Designing a minibinder against Oenococcus oeni ferredoxin–NADP reductase

The target is ferredoxin–NADP reductase from Oenococcus oeni.

Target sequence: MDNEIFDIAIIGAGPAGLFAQFYAGLRELKTALIEATPRIGGQITALYPEKTILDVAGFLGISGRDLVNELKLQTDLVDSKTFLNSEVTNLKKIASHFEIEINHHASFLAKSVIIASGNGSFSPRKIDVPGSSEAEQSGMLTYLLPGLSEVADKDFAVVGGGNTAVDYAVELIDHDCHVSLIHRRDNFRAMESSVTKLKNSRRTNFLTPMKITGLSPKKEKLEIELQSVPDGAVKRVSVDRLIGGFGFTASSRTINQWEEFPEQFNQGFLTNEAQMTSIAGIFAIGDASIYPGKSDLIATAFGEAPTAINQAVNYFDPDRGGPQHSTSLNKKEVFKHDRIKSRYNS

Starting binder sequence: SEKVTIRIEGDSPEALEKALWEILERALELGGEVYIEWEGNELTIEVEGLPKEALERIKELAEKIARETGVKVKIRIKEEK

Structure prediction before any mutation:
Amino acid sequence: MDNEIFDIAIIGAGPAGLFAQFYAGLRELKTALIEATPRIGGQITALYPEKTILDVAGFLGISGRDLVNELKLQTDLVDSKTFLNSEVTNLKKIASHFEIEINHHASFLAKSVIIASGNGSFSPRKIDVPGSSEAEQSGMLTYLLPGLSEVADKDFAVVGGGNTAVDYAVELIDHDCHVSLIHRRDNFRAMESSVTKLKNSRRTNFLTPMKITGLSPKKEKLEIELQSVPDGAVKRVSVDRLIGGFGFTASSRTINQWEEFPEQFNQGFLTNEAQMTSIAGIFAIGDASIYPGKSDLIATAFGEAPTAINQAVNYFDPDRGGPQHSTSLNKKEVFKHDRIKSRYNS
Amino acid sequence: SEKVTIRIEGDSPEALEKALWEILERALELGGEVYIEWEGNELTIEVEGLPKEALERIKELAEKIARETGVKVKIRIKEEK
Repeated sequence: MDNEIFDIAIIGAGPAGLFAQFYAGLRELKTALIEATPRIGGQITALYPEKTILDVAGFLGISGRDLVNELKLQTDLVDSKTFLNSEVTNLKKIASHFEIEINHHASFLAKSVIIASGNGSFSPRKIDVPGSSEAEQSGMLTYLLPGLSEVADKDFAVVGGGNTAVDYAVELIDHDCHVSLIHRRDNFRAMESSVTKLKNSRRTNFLTPMKITGLSPKKEKLEIELQSVPDGAVKRVSVDRLIGGFGFTASSRTINQWEEFPEQFNQGFLTNEAQMTSIAGIFAIGDASIYPGKSDLIATAFGEAPTAINQAVNYFDPDRGGPQHSTSLNKKEVFKHDRIKSRYNS
Repeated sequence: SEKVTIRIEGDSPEALEKALWEILERALELGGEVYIEWEGNELTIEVEGLPKEALERIKELAEKIARETGVKVKIRIKEEK
């Protein structure tokens, strides 16, 4: 790692970063995709995994999770490196290269940089009660919906009173689960139609006004200790899983501490038409970029990614020229993939 | 420690989402920790981990957004004990 030189380092593994990695691979560039969290997907995976997105070209509606899965399949077709659990803690110009410091310790060099992440990372707000660490370790306490293909007839509890918790409960009911919905108040502050759906379902059990005071994972079930908010009376229930729906915590990372920190405007890195920032050789796309007339859409980010990749090549290898013809971008190895092979050779 | 709680109410989900992102990005730029919850037509944003002066800037941004977009904003700055 310390002696490895990449053509392009891409910071952030949201939709924009994933597509940039794929496109760079089609251009046969040596790339590193760097993601601070344990998983790809960025804000979509963190905030809206099940939300249907209507304005991604080529899809008649696609969930955030499914979109990220399709982008991952694309990146798996190219020879590139992905570094998860890897926070970029400094960016420094060294001669004609950029030194990218990872987790305050490791570093590597790149000829150019594409910033494809915002200024923070997102994680769900977690419950902190006796037994919550053990419940989470066992897999019985989570903060995102599980895969929904194998959940029918399971008993879930969902805790929270806003749209996150109510949306989780509705999705579980729609997949034939039983749901105990736990909240410290009798009323939910969520979409009225969703709350009405839950109140009309025989699969919903409202445990309100109550708060969770303890969790005890057992062999097959999670025991939840509840306390009535008005009078302190204790109740215990047993479920297969508990899902926390408290919203999300976002925190700043170290981006604003980088030695090479490009000029910002309205929380984005100001870019020109080449997606280049105020620092030559550093580009920004997707949520990281701002310019006059920018539309904050995934579709826009997908157009920005090829522009930034091709302009990065022009920056570090100007004699190479513009993007190759489409036939030069089609690698034989890509065409061997089962999904592409069956479509192409049928 | 001090925090600002911003409650934003509006009939347009698009206006609420735009307000969320403007406040969130500013708070993160300043180094804050942000809690976010959406409750019907009301958005709750809590920002902490910032000096009082930075929290006042977040408040001023939220008030500006209310004037420009017509969303209703209720803001408290509170010292946590």

All structures and binding effects described here are computed predictions, not measurements.

Round 1. What does R7E/L24F/T44Y do, reversing a charge in the binder's first strand and adding aromatic rings to its first helix and third strand? Prediction: Binding is computed to stay just as poor. Neither version has a reliable placement on the target, so there are no contacts to interpret. The starting design remains the parent sequence.

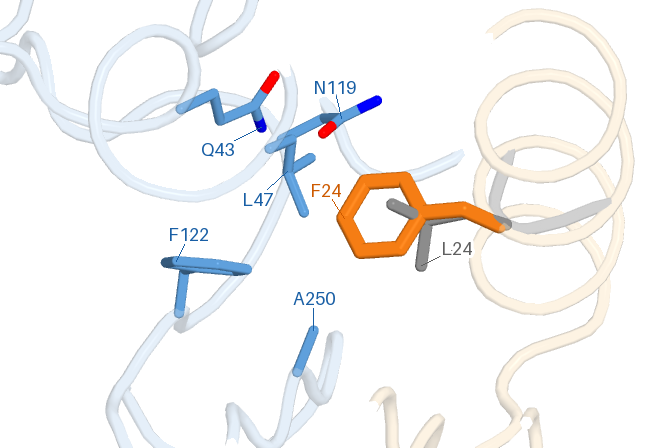
L24F near target Leu47, Asn119 and Phe122, with the old binder overlaid on the new pose; close-ups show old side chains in gray, new ones in orange and target residues in blue. Each close-up shows one of several predicted models, with close polar atoms joined by dashes; the discussion ignores those that don't recur across predictions.

Round 2. How does the binder respond to R26N/E33S, which replaces charges in its first helix and second strand with smaller polar groups? Prediction: Predicted binding is unchanged. The binder still finds no convincing position, and both mutations are dropped.

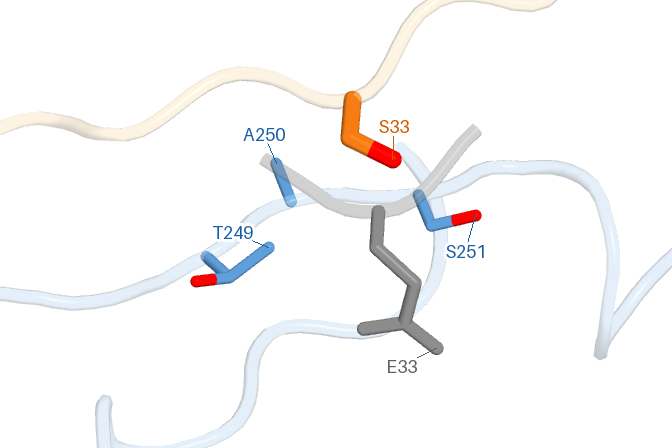
E33S beside target Thr249, Ala250 and Ser251.

Round 3. What happens when W21Y/W38Y exchanges tryptophans for tyrosines in the first helix and second strand? Prediction: Modelled binding is equally poor, and the placement remains uncertain. This variant nevertheless becomes the parent sequence.

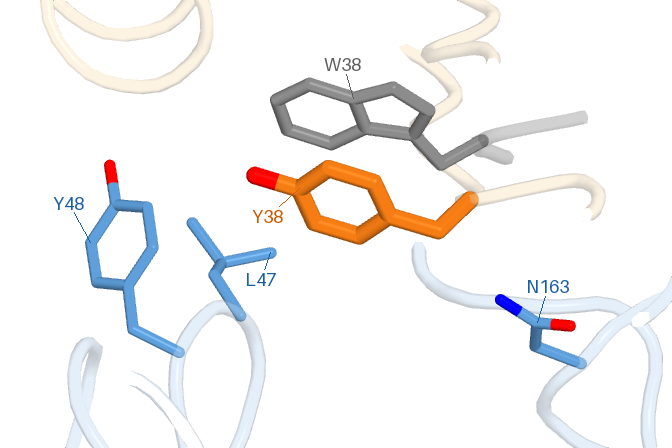
W38Y with target Leu47, Tyr48 and Asn163.

Round 4. What is the effect of E37D/Y38W, which shortens an acidic side chain in the second strand and restores the tryptophan next to it? Prediction: There is no predicted gain or loss. No dependable complex emerges, and the parent sequence is kept.

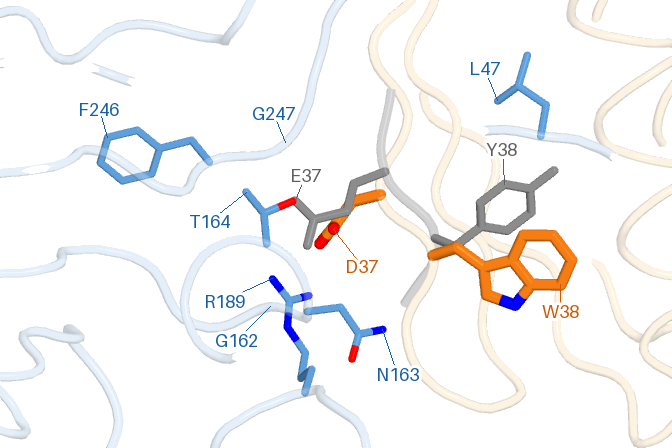
E37D/Y38W among target Leu47, Asn163, Thr164 and Arg189.

Round 5. How does E29Y/I36F fare, with one new aromatic ring in the first helix and another in the second strand? Prediction: The pair is predicted to improve binding greatly and is carried forward. The binder now takes a well-defined position. Its Phe36 rests against target Leu47, Phe122 and Phe248 and forms a backbone hydrogen bond with Phe248, as paired strands do. Binder Tyr29 touches and hydrogen-bonds to target Asn266 and Gln267. A broad ring plausibly covers the hydrophobic patch better than isoleucine, though this round cannot separate the two mutations.

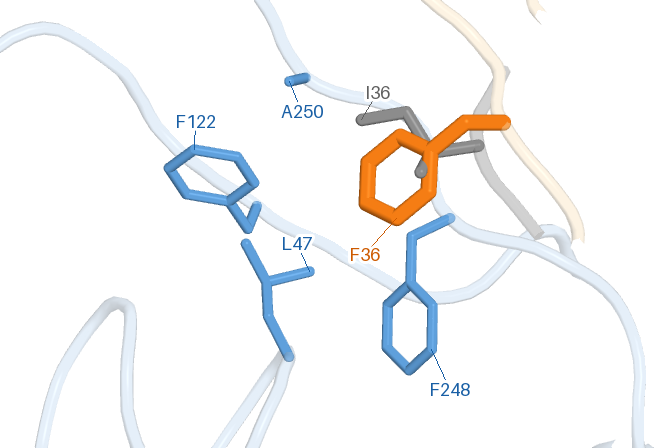
I36F with target Leu47, Phe122, Phe248 and Ala250.

Round 6. What follows from F36V, which puts a small, strand-favoring hydrophobic residue at that position? Prediction: The result is a large predicted loss. Where binder Phe36 sat against target Leu47, Phe122 and Phe248, the valine variant has no trustworthy placement at all. Valine, like the original isoleucine, probably offers too little surface to span the patch. Phe36 stays in the parent sequence.

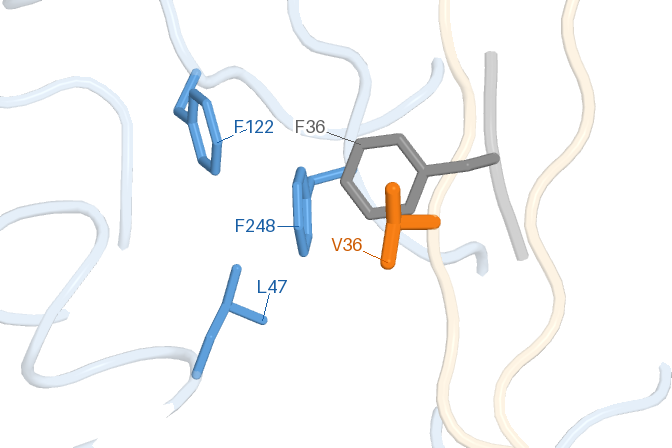
F36V with target Leu47, Phe122 and Phe248.

Round 7. What does Y38F/T44W do by removing a hydroxyl from the second strand and adding bulk to the third? Prediction: It is computed to be slightly unfavorable and is discarded. Binder Phe38 keeps tyrosine's packing and backbone hydrogen bond with target Asn163 and also touches target Tyr48, while position 44 makes no lasting contact either way. Elsewhere, binder Tyr21 leaves Tyr48, and binder Tyr35 moves its hydrogen bond from the backbone of target Gly247 to that of Phe246. Neither mutation can be blamed alone.

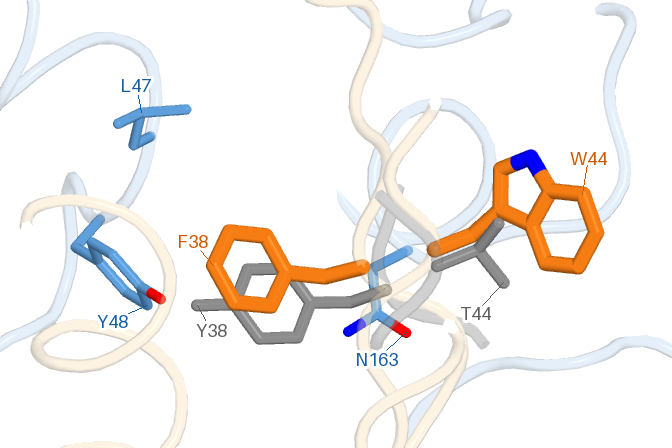
Y38F/T44W, shown with target Leu47, Tyr48 and Asn163.

Round 8. What if the same hydroxyl removal accompanies a reworked first helix, as L24V/E25M/Y29Q/Y38F? Prediction: Predicted binding is slightly improved, giving a new parent sequence. Binder Glu25 lay near target Asp296, whereas neutral Met25 lies against target Asn119, so relief of charge repulsion may contribute. Binder Val24 still meets target Phe122, and Phe38 preserves the contacts with target Asn163. Binder Gln29 gives up tyrosine's hydrogen bonds and only grazes target Gln267, suggesting that those bonds are dispensable.

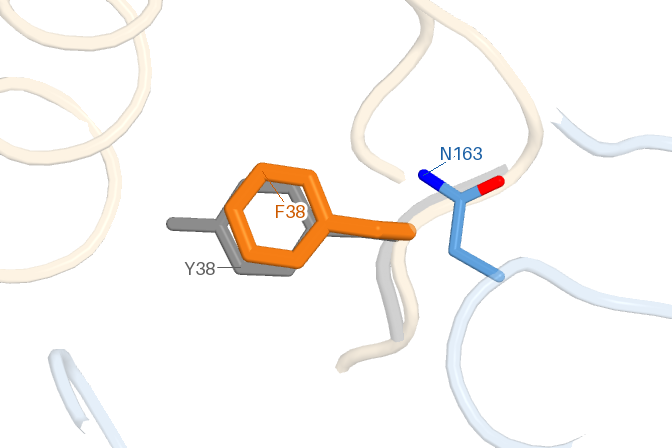
Y38F beside target Asn163.

Round 9. How does Y21W, returning the original tryptophan to the first helix, affect this parent sequence? Prediction: It is predicted to impair binding severely and is not kept. Binder Tyr21 only brushed target Gln43 and Leu47, while Trp21 presses against Gln43 and Phe122. Binder Glu17 gains a salt bridge to target Lys51, but binder Leu20 leaves Leu47, binder Tyr35 loses target Gly247 and Phe248, and binder Lys3 approaches the like-charged target Arg125. In this setting, the larger ring may disturb the fit of the second strand.

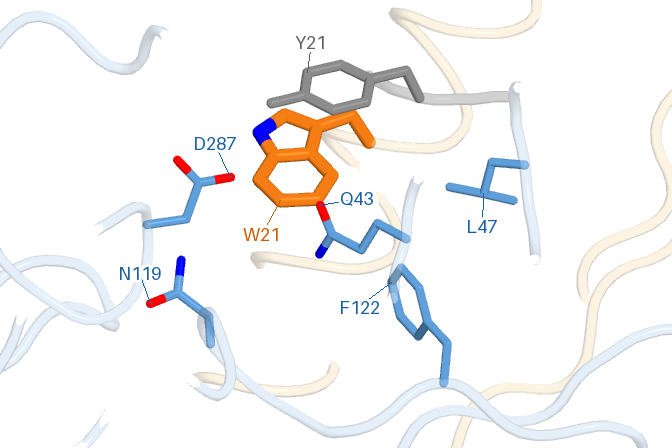
Y21W among target Gln43, Leu47, Asn119 and Phe122.

Round 10. What comes of M25R/Q29Y/K59A, which adds a positive charge and a ring to the first helix and trims a lysine from the second? Prediction: Computed binding is about the same, so the parent sequence stands. Binder Arg25 trades methionine's contact with target Asn119 for one with Gln267 and a salt bridge to Asp296. Binder Tyr29 lies against target Gln264 and Gln267, and position 59 has no regular partner. Packing lost at binder Tyr35, Phe36 and Phe38 may offset the additions.

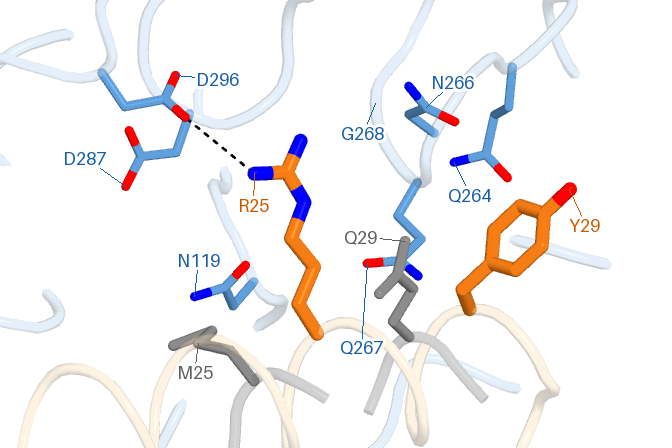
M25R/Q29Y with target Asn119, Gln264, Gln267 and Asp296.

Round 11. What does Y21R/M25W/T44Y do, placing arginine and tryptophan on the first helix and tyrosine on the third strand? Prediction: It brings a slight predicted gain and becomes the parent sequence. The binder shifts, with its Arg21 now skimming target Gln267 and Asp287 and its Trp25 resting on Gln267. Binder Tyr44 makes no consistent contact. In the second strand, Glu37 reaches target Gly162, while Tyr35 exchanges its contacts with target Gly247 and Phe248 for a hydrogen bond to the Phe246 backbone. No single contact clearly explains the gain.

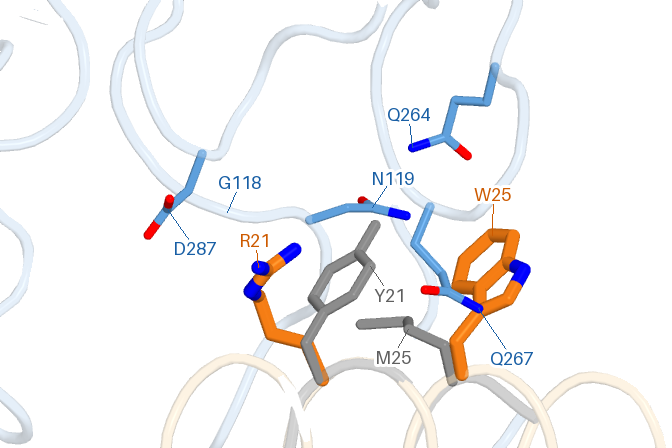
Y21R/M25W near target Asn119, Gln267 and Asp287, with the old binder overlaid on the new pose.

Round 12. How does G10A/W25R/F36W fare, combining a loop alanine, a helix arginine and a larger ring in the second strand? Prediction: This variant is predicted to bind better and is adopted. The binder shifts again. Its Trp36 retains phenylalanine's contacts with target Phe122 and Phe248, including the backbone hydrogen bond, and also reaches Leu47, Thr249 and Ala250. Binder Ala10 and Arg25 have no stable partners, so position 25 loses its contact with target Gln267. Fuller coverage of the hydrophobic patch is a likely explanation, although F36W is not tested alone.

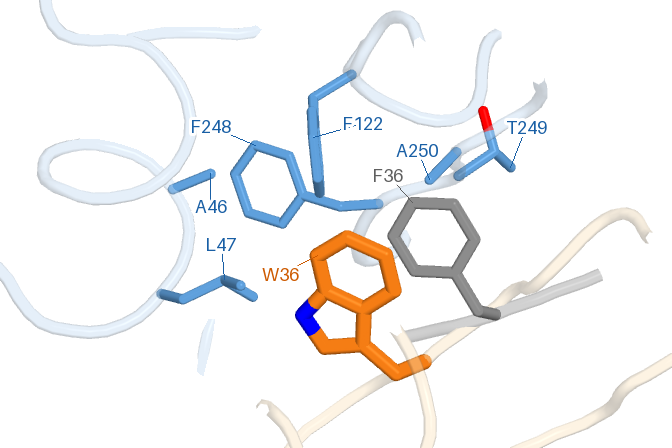
F36W with target Leu47, Phe122, Phe248, Thr249 and Ala250.

Round 13. What does Q29Y in the first helix do on its own? Prediction: Predicted binding is essentially unchanged. Binder Gln29 lightly touched target Asn266 and Gln267, whereas tyrosine sits against Gln264 and Gln267. Salt bridges form from binder Glu17 and Arg25 to target Lys51 and Asp296, respectively, while one between binder Glu46 and target Arg125 disappears. Extra contact in this region appears to count for little, and the parent sequence keeps Gln29.

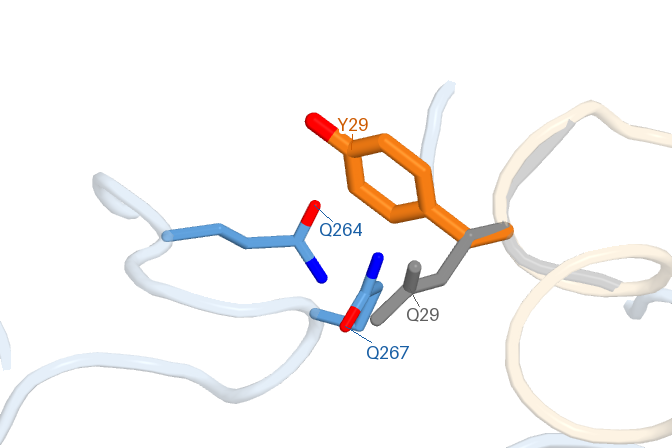
Q29Y near target Gln264 and Gln267, with the old binder overlaid on the new pose.

Round 14. What happens when V24L lengthens a hydrophobic side chain in the first helix? Prediction: The mutation is computed to be roughly neutral and is left out. Binder Leu24 touches target Leu47 as well as valine's partner, Phe122. However, binder Glu37 loses its hydrogen bonds to target Thr164 and Gly247, which may cancel any benefit from the added packing.

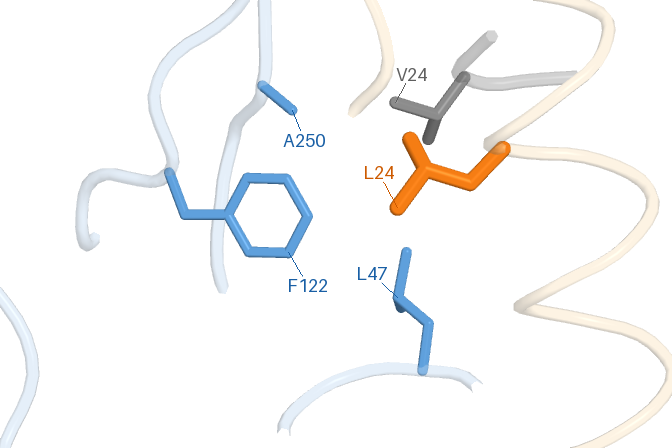
V24L with target Leu47, Phe122 and Ala250.

Round 15. What is the effect of E37Q/E39N, which replaces two acids in the second strand with neutral amides? Prediction: Modelled binding hardly changes, and the parent sequence is retained. Binder Gln37 still touches target Gly247 but lacks glutamate's hydrogen bonds to it and to Thr164. Binder Asn39 stays against target Arg189 without the salt bridge. These polar links may add little when water competes for them, or new hydrogen bonds to target Asn266 and Ser252 may compensate.

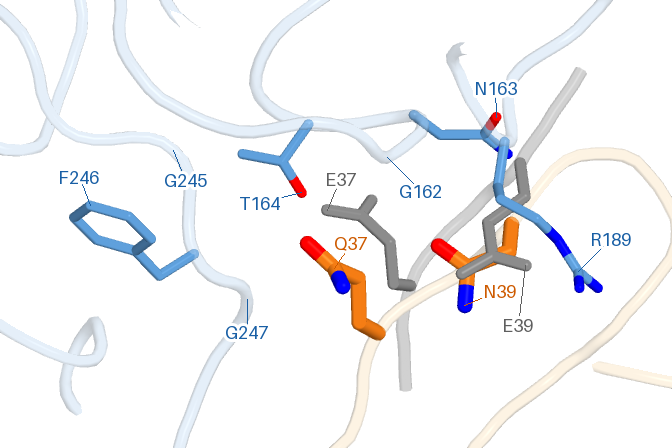
E37Q/E39N among target Gly162, Thr164, Arg189 and Gly247.

Round 16. How does K59A in the second helix behave by itself? Prediction: The variant is predicted to bind about as well as the parent sequence and is not adopted. Neither lysine nor alanine holds a contact with the target, which fits the result. Changes elsewhere, including a salt bridge gained with target Asp296 and one lost with target Arg125, have little net effect.

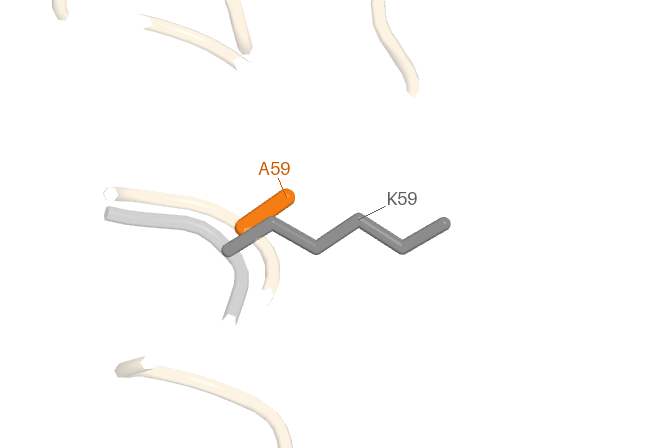
K59A, with no target residue near enough to draw.

Round 17. What does R21W do, exchanging a flexible, charged side chain in the first helix for a broad ring? Prediction: It is predicted to improve binding and is kept. Binder Arg21 lay against target Tyr48, while Trp21 covers both Tyr48 and Leu47. Binder Gly32 also gains a backbone hydrogen bond with target Ser252. The same residue gave a large predicted loss in round 9, where it met target Gln43 and Phe122. The intervening mutations and shifts probably let the ring fit without disturbing the second strand.

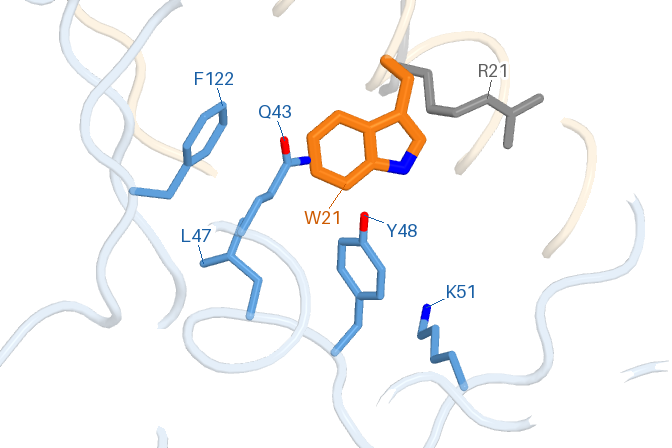
R21W among target Gln43, Leu47, Tyr48 and Phe122.

The round 17 design is the best overall and is predicted to bind far better than the start. It carries G10A/L24V/E25R/E29Q/I36W/W38F, with binder position 21 back to its original tryptophan.

Final binder sequence: SEKVTIRIEADSPEALEKALWEIVRRALQLGGEVYWEFEGNELYIEVEGLPKEALERIKELAEKIARETGVKVKIRIKEEK

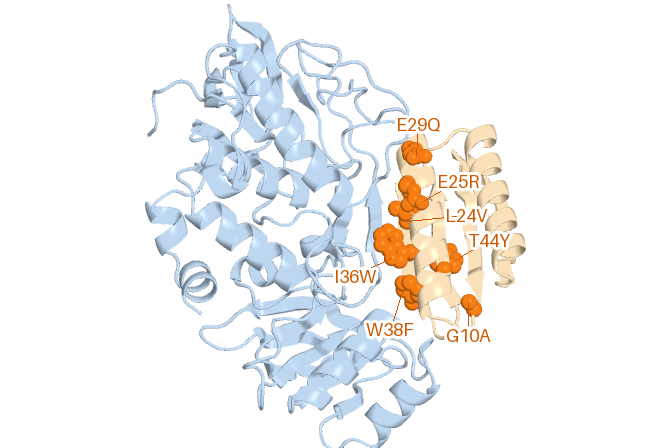
The whole final complex, with the target in pale blue, the binder in pale orange and side chains that differ from the start as orange spheres.

For this target, the predictions favor a binder strand that pairs with the target strand running from Phe248 to Ser251. Backbone hydrogen bonds join binder Gly32, Val34, Trp36 and Phe38 to target Ser252, Ala250, Phe248 and Asn163, respectively. The clearest side-chain preference is for a large aromatic residue at binder position 36, covering target Leu47, Phe122 and Phe248. Tryptophan at binder position 21 is favored when it can lie on target Leu47 and Tyr48.

Around this center, binder position 38 accepts phenylalanine or tyrosine, and position 24 accepts valine or leucine. Binder Leu28 and Tyr35 supply further packing, though neither is varied. Binder Glu37 hydrogen-bonds to target Thr164, and binder Glu39 and Glu42 pair with target Arg189, but amides at positions 37 and 39 together do about as well.

The predictions argue against a small branched residue at binder position 36, against helix bulk that disrupts the strand's contacts and, more tentatively, against an acid near target Asp296. They show little reward for a ring at binder position 29 or for trimming position 59, and a mutation judged in one parent sequence needs checking again once the binder has shifted.